# Side-chain requirements of a minibinder against an NTF2 family protein

## The target and its site

The target is a nuclear transport factor 2 (NTF2) family protein from Sphingobacteriaceae, and the sequence used may represent one domain of it. Its site combines a surface of β-strands, their glycine-rich loops and a helical flank.

Target sequence: MTFKTVLLFFLSFGLTTGMFAQTRKPGSAQQNLSSNKQMADQAILAIRKDVQTINSKKLKKEHYTYESAGCVEEGVVDYYFDEKAIVKIVESGSIGDGSWVDEYYYQSGKVIFCFQTIVGGPAIGKVTKTEYRFYVKDGSIVKVLEGTKTIKADSKASESLQNANKIFKAYASKDFAAALCN

Starting minibinder, 74 residues: MSAREIRESIAALERKVERIKSLAGGNSRAGRFAEWILKLARDNADSDPEAFISYAFSFLNSIVKKVEARAASQ

Predicted complex (target, then binder):
């Protein structure tokens, strides 16, 4: 065996060991976790930016009223258009002493955010308000807030998604009671 | 209110919420609002049970009547 053959054997062994140890250790796992968290945070930030953009625009508004005994009193539905596209819907109403305002935000006909405000409480001295925020990406809940507290997505979140789709489609018929009360 | 009275009152409110959801649907506006009222009663049971439980009974009794009247008219 020549001197060159022995040298190539040692270099190949040393390089293989060094490369394997460096490329498969903690940095890759830590980078993946950081990247996944960054992507999730980026999705929420993108939704917040899109909502802010919708609310900053001077949009054409169409105003409708409705009522349905046992479901909604003093119902109002406002549709907001960016050119010909519905980008925001605000639905409000009452039942008894309680009231609500539900805001739905859309991108390309798909809901991206819901903001629900519910008002009620004892008649004397105290009015209670609860705010819910639902962040939506690709038809799925990404985050739910009650006030500032993150909560688990549940049947209330899926109901809000269903209502966002129902009220969007109800623009065609203008039958909001049929869309929301049945 | 004693702890026992609070538990019994919450159980009664729960039955009213289930009645509303049965008649109007769990996804209905009335059903969702009824659940929120029950949550208010539970969340304030330690601090002000009399005010919030009394409010919840008054409100849910009114909603039950409205929902029953709607169901009877269909």
């Amino acid at each position: 065996m020549t001197f060159k053959t022995v040298l190539l054997f040692f270099l190949s062994f040393g390089l293989t060991t060094g490369m394997f140890a460096q490329t498969r250790k903690p940095g890759s796992a830590q980078q993946n976790l950081s990247s996944n968290k960054q992507m999730a945070d980026q999705a929420i930030l993108a939704i917040r930016k899109d909502v802010q953009t919708i609310n900053s625009k001077k949009l054409k508004k169409e105003h409708y009223t409705y009522e349905s005994a046992g479901c909604v009193e003093e119902g109002v539905v406002d549709y907001y258009f960016d050119e010909k596209a519905i980008v925001k819907i605000v639905e409000s109403g009452s039942i008894g002493d309680g009231s609500w305002v539900d805001e739905y935000y859309y991108q390309s006909g798909k809901v991206i955010f819901c903001f629900q405000t519910i008002v009620g409480g004892p008649a004397i001295g105290k009015v209670t308000k609860t705010e819910y925020r639902f962040y939506v990406k690709d038809g799925s809940i990404v985050k739910v807030l009650e006030g500032t507290k993150t909560i688990k997505a549940d049947s209330k979140a899926s109901e809000s998604l269903q209502n966002a789709n129902k009220i969007f489609k109800a623009y065609a018929s203008k039958d909001f009671a049929a869309a929301l009360c049945n | 209110m004693s702890a026992r009275e609070i538990r019994e009152s919450i159980a009664a409110l729960e039955r009213k919420v289930e009645r509303i959801k049965s008649l109007a649907g769990g996804n209905s506006r009335a059903g969702r609002f009824a659940e929120w009222i029950l949550k208010l009663a539970r969340d304030n049971a330690d601090s002000d049970p009399e005010a919030f439980i009394s409010y919840a009974f008054s409100f849910l009794n009114s909603i039950v009547k409205k929902v029953e009247a709607r169901a009877a008219s269909q």

Binder helix 2 lies across the strands near target W100 and I118, with the preceding loop beside target E159. Helix 3 reaches the target loops around G70, G96 and P122. All structures and changes in binding described here are computational predictions, untested by experiment. Each step is compared with the baseline, the best design up to that point.

## Helix 2, its preceding loop and neighbouring contacts

Step 1 makes R32Y in the binder, replacing an arginine that forms a salt bridge with target E159. Predicted binding is about the same, and the baseline stands. The tyrosine hydrogen-bonds to target Q116 and rests against I118 and K156, which may offset the lost charge pair.

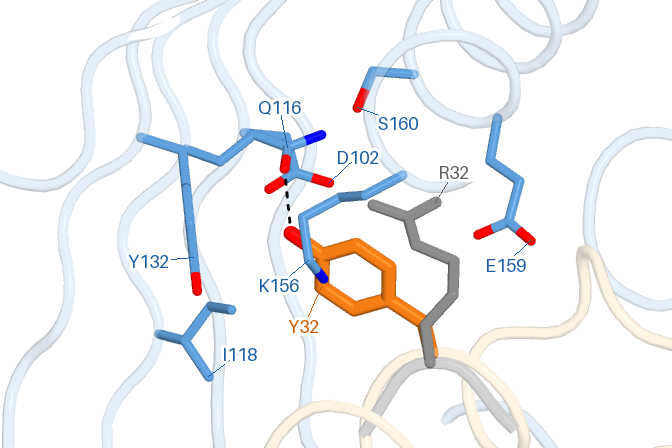
R32Y near target Q116, I118 and E159, with the old side chain gray, the new one orange and target residues blue. These views use one predicted model apiece and draw its polar contacts as dashes; the text follows the consensus of the predictions, so the two can differ.

Step 2, S28T, alters a loop serine with no lasting target contact. Predicted binding is much stronger, and S28T enters the baseline. The threonine lies against target E159 and hydrogen-bonds to N163, while binder N27 moves from target E159 to G70, C71 and C181. The added methyl group may supply packing and help orient the hydroxyl.

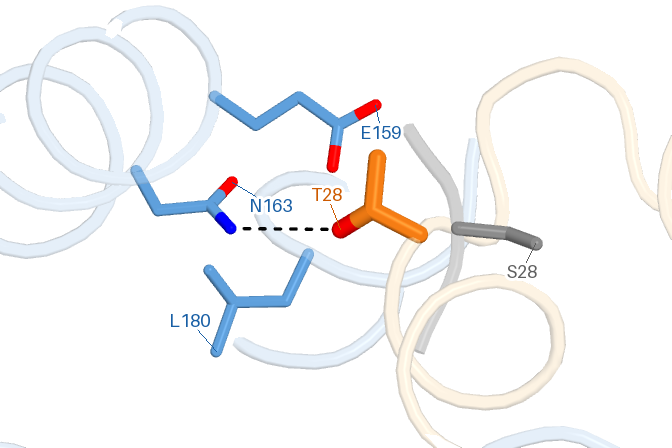
S28T beside target E159, N163 and L180.

Step 3 returns to R32Y, with the arginine now touching target W100 and I118, pairing with D102 and hydrogen-bonding to Q116. The variant underperforms in silico and is dropped. Tyrosine makes the same contacts as in step 1, but binder T28 loses its hydrogen bond to target N163. The cost probably reflects the different network being disturbed.

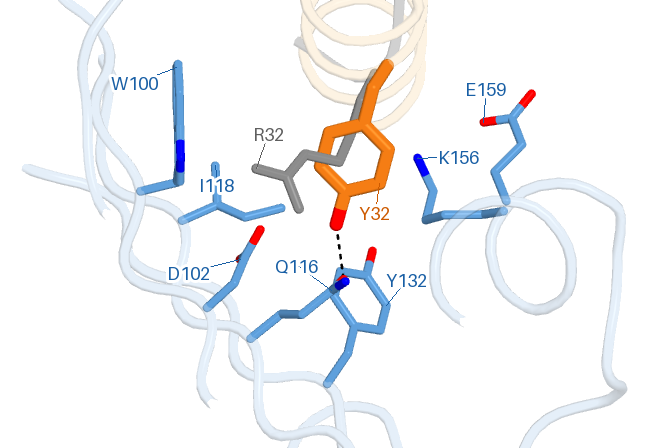
R32Y among target W100, D102, Q116 and I118.

Step 4 combines G26I/Y55Q. The loop glycine grazes target L180, C181 and N182, while the helix 3 tyrosine covers target G121 and P122 and hydrogen-bonds to the G121 backbone. The predicted effect is strongly negative, and neither mutation is kept. Isoleucine finds no stable partner, glutamine bonds to the target K126 backbone, and binder N27 loses the contacts acquired in step 2. Reduced loop flexibility, lost aromatic packing or both could be responsible.

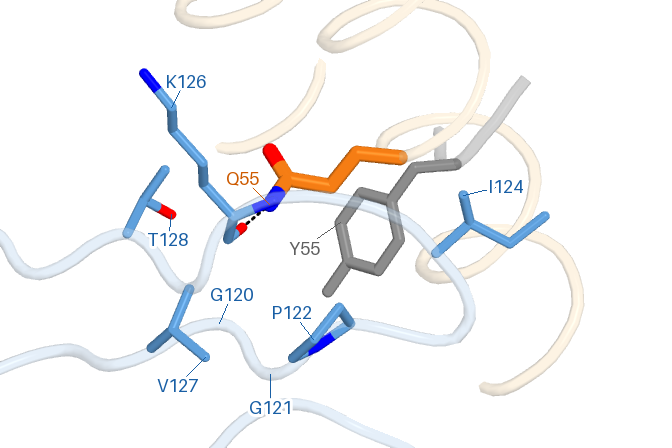
Y55Q beside target G121, P122 and K126.

In step 5, F33M replaces a ring seated against target I95, G98, S99, W100 and I118. The variant comes out level in the prediction and is not retained. Methionine keeps these contacts except S99, suggesting that a flexible hydrophobic chain can substitute here. Binder N27 also shifts to target E159, Q162 and N163.

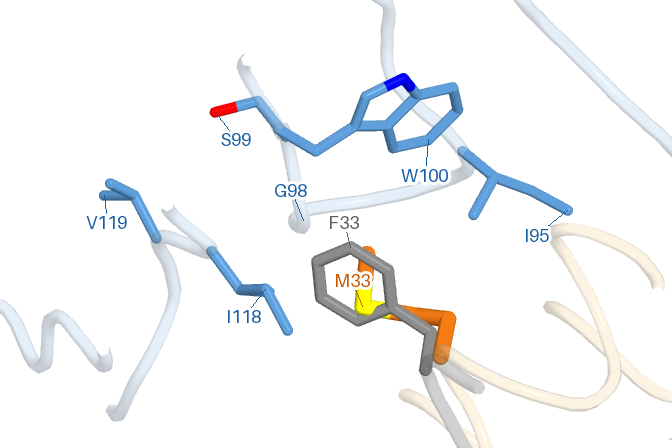
F33M among target I95, W100 and I118.

Step 6 introduces R29P/D48Q. The arginine touches target C71, V72 and W100 and forms salt bridges with E91 and D102; the loop aspartate pairs with target K126. This design is more likely to bind, by the model, and becomes the baseline. Proline preserves the packing without the salt bridges, glutamine only brushes target I124, and binder N27 switches to target E159 and N163. Proline may steady the start of helix 2, although neither mutation's contribution is isolated.

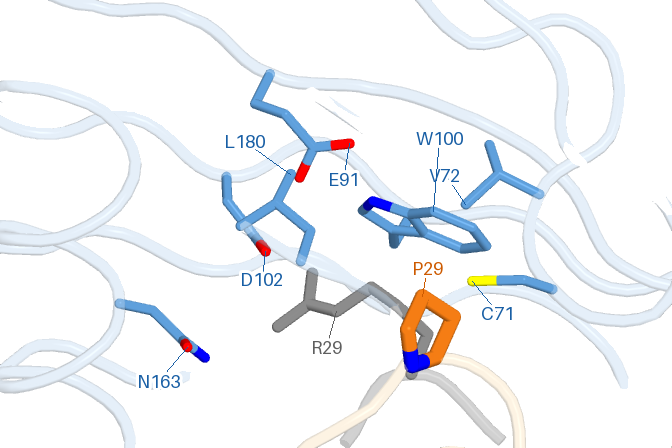
R29P near target C71, V72, E91, W100 and D102.

Step 7 tests R32Q, where the arginine now only skims target D102 and N163. The predicted effect is neutral, so arginine stays. Glutamine makes similarly faint contact with target E159 and N163, implying that this position contributes little in the present background.

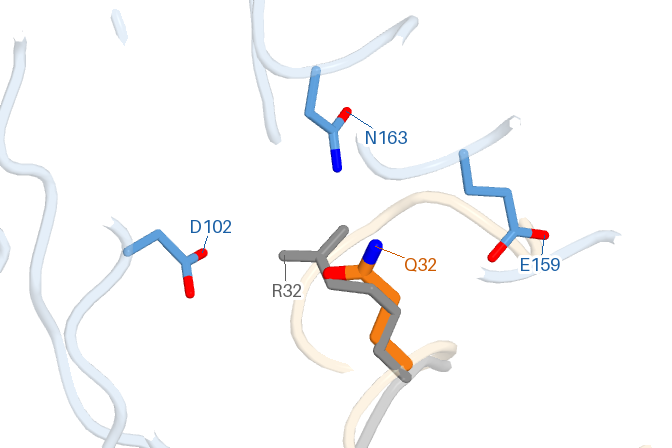
R32Q near target D102, E159 and N163.

## Helix 3 and the periphery

Step 8, A51S, adds a hydroxyl to a helix 3 alanine resting on target I124. Predicted binding hardly changes, and the baseline holds. Serine only grazes target P122 and I124, and binder F52 loses its own I124 contact, so this edge appears tolerant of looser packing.

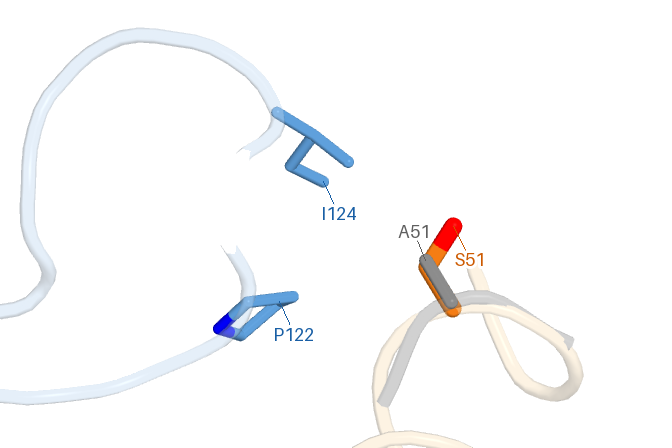
A51S beside target P122 and I124.

Step 9 places A3E in helix 1, where alanine has no persistent target contact. The variant matches the baseline in silico and is set aside. Glutamate also finds no partner, as expected away from the interface.

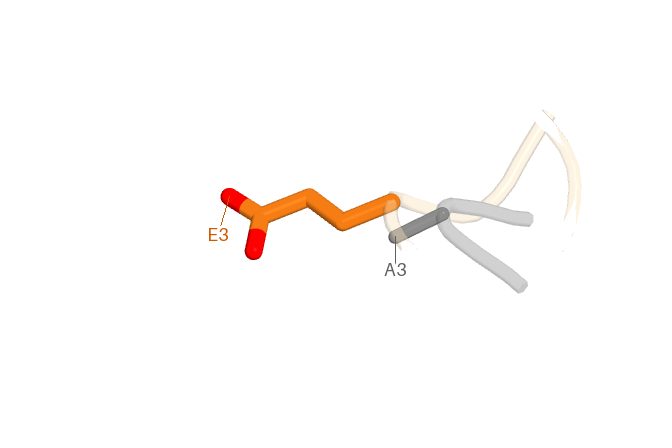
A3E, with no target residue near enough to be drawn.

Step 10 pairs N27Y/Y55Q. The asparagine lies against target E159 and hydrogen-bonds to its backbone and to N163; the original tyrosine covers target G121 and P122 and bonds to D97 and the G121 backbone. The pair comes out behind in the prediction and is discarded. Binder Y27 touches target E159 and Q162 without hydrogen bonds, while binder Q55 bonds to the target I124 backbone. Binder F33 and F52 also lose some packing. Y55Q is shared with step 4, which casts suspicion on it without establishing its individual effect.

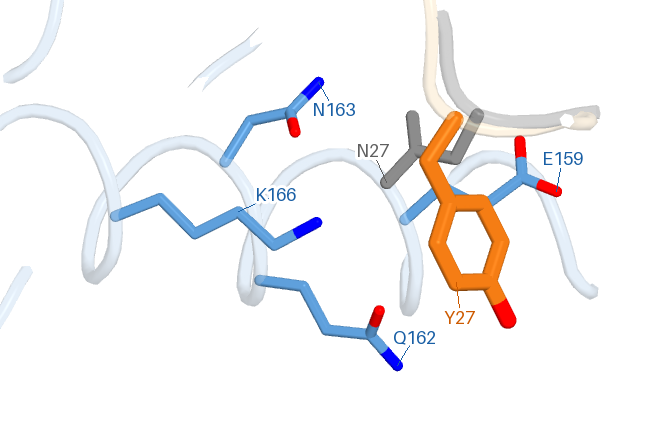
N27Y beside target E159, Q162 and N163.

In step 11, R70W replaces an arginine near the end of helix 3 that touches target G70 and hydrogen-bonds to S68 and the A69 backbone. Predicted binding is weaker, and arginine remains. Tryptophan rests on target A69, and binder V67 meets target G70, but this packing apparently cannot replace the hydrogen bonds.

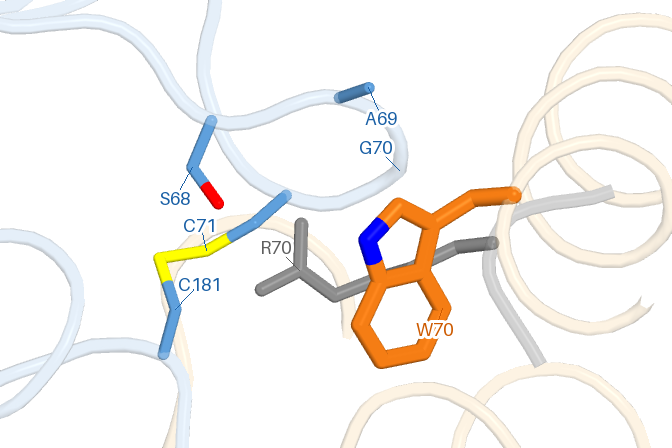
R70W beside target S68, A69 and G70.

Step 12, F52L, shrinks a side chain lying against target P122 and I124. By the model, the variant is less likely to bind, and it is not carried forward. Leucine holds no regular target contact, probably because it lacks the reach and flat face of the ring.

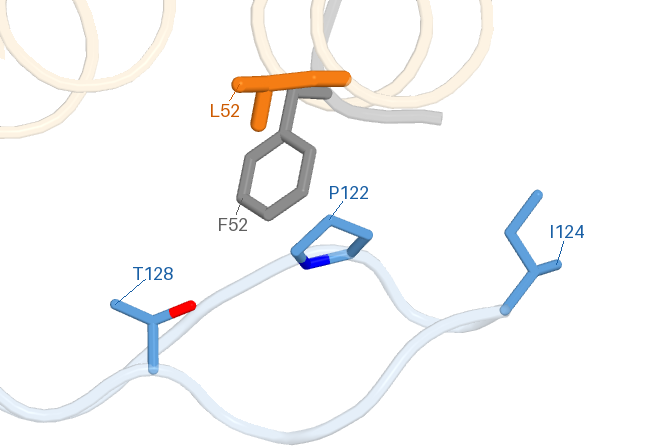
F52L near target P122, I124 and T128.

Step 13 makes F59W where phenylalanine lightly contacts target I95, D97 and G98. The prediction shows no clear difference, leaving the baseline intact. Tryptophan settles on target G96 and D97, but binder F33 loses target S99, W100 and I118, so gains and losses may cancel.

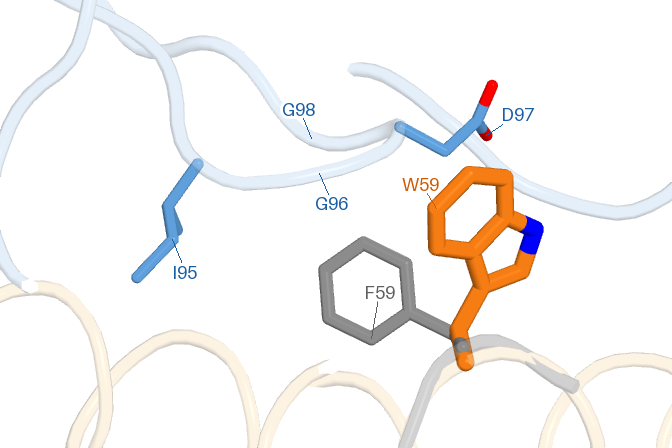
F59W beside target I95, G96, D97 and G98.

## The strand surface and adjoining loops

Step 14, L40Q, changes a helix 2 leucine that leans on target T128. Predicted binding is essentially unchanged, and leucine is kept. Glutamine touches the same threonine, suggesting that this contact does not require a fully nonpolar side chain.

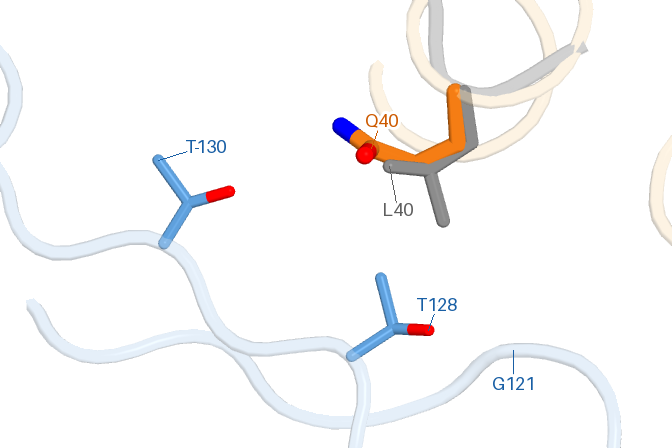
L40Q near target G121, T128 and T130.

Step 15 applies A51V to the alanine against target I124. The predicted effect is negligible, and alanine stays. Valine contacts target P122 instead; together with the serine result, this suggests little preference among these small residues.

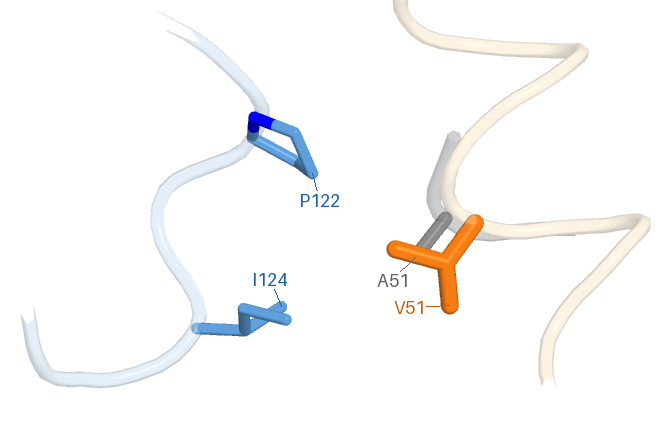
A51V beside target P122 and I124.

Step 16 revisits F33M, with the ring still against target I95, G98, S99, W100 and I118. The variant outperforms the baseline in silico and replaces it. Methionine retains all these contacts, and binder F59 settles against target G96, D97 and G98, although binder Y55 loses its hydrogen bond to target D97. Because F33M is neutral in step 5, the benefit seems to depend on R29P/D48Q, perhaps because that background lets the flexible chain and its neighbours fit more closely.

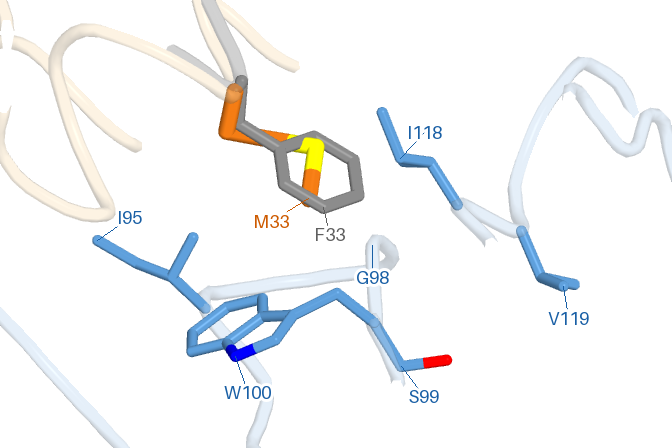
F33M among target I95, G98, S99, W100 and I118.

Step 17 combines W36Y/N61D. The tryptophan spans target I118, V119, G120, T128 and T130 and hydrogen-bonds to T130, whereas the helix 3 asparagine has no stable target partner. The pair performs comparably in silico and is not adopted. Tyrosine keeps target I118 and T130, including the hydrogen bond, and aspartate remains unengaged. A new contact between binder I37 and target G120 may help offset the smaller ring and losses at binder Y55 and F59.

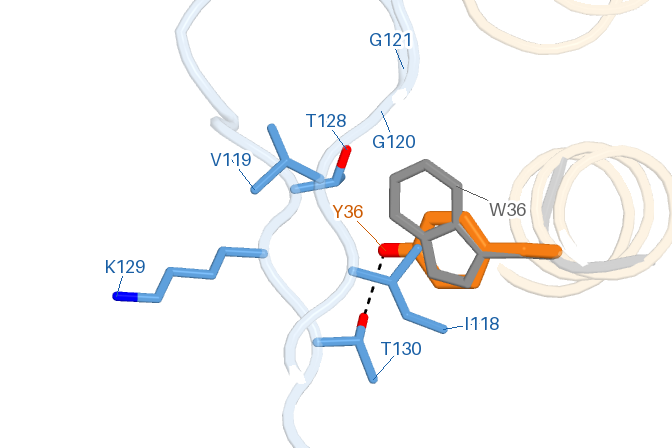
W36Y among target I118, G120, T128 and T130.

## The interface as a whole

The best design carries S28T/R29P/F33M/D48Q. Its predicted binding is much stronger than that of the start, and its interface is modelled with confidence.

Final sequence: MSAREIRESIAALERKVERIKSLAGGNTPAGRMAEWILKLARDNADSQPEAFISYAFSFLNSIVKKVEARAASQ

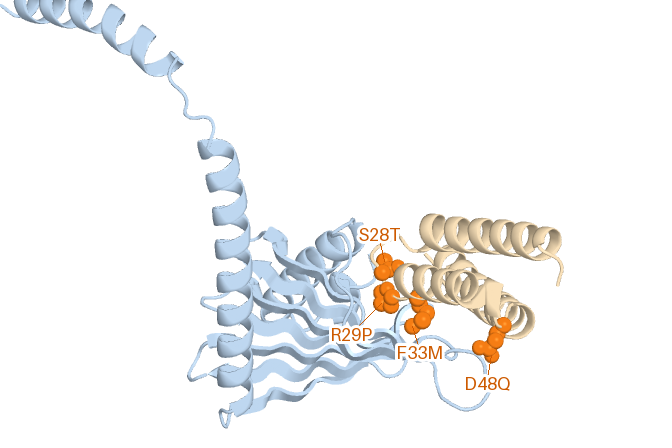
The final complex, with the target pale blue, the binder pale orange and side chains that differ from the start as orange spheres.

The predictions favor a hydrophobic centre with polar contacts around it. Binder M33 and W36 cover the strands around target I118, with methionine preferred only alongside P29 and Q48, and tyrosine tolerated at position 36 together with N61D. Binder P29 meets target C71, V72 and W100. Compact polar residues suit the preceding loop, where binder N27 hydrogen-bonds to the target helix and binder T28 ultimately rests on target C181 and N182.

On helix 3, the predictions favor aromatic residues at binder positions 52, 55 and 59 against the target loops, and arginine at 70 for its hydrogen bonds. Binder K39 and K66 pair with target E146 and E73, respectively, although neither lysine is varied. Binder positions 3, 40 and 51 tolerate the mutations tried. The changes to avoid, by the model, are leucine at 52, tryptophan at 70, tyrosine at 32 where arginine is engaged with the strands, and loss of the ring at 55 combined with a bulky residue at 26 or 27.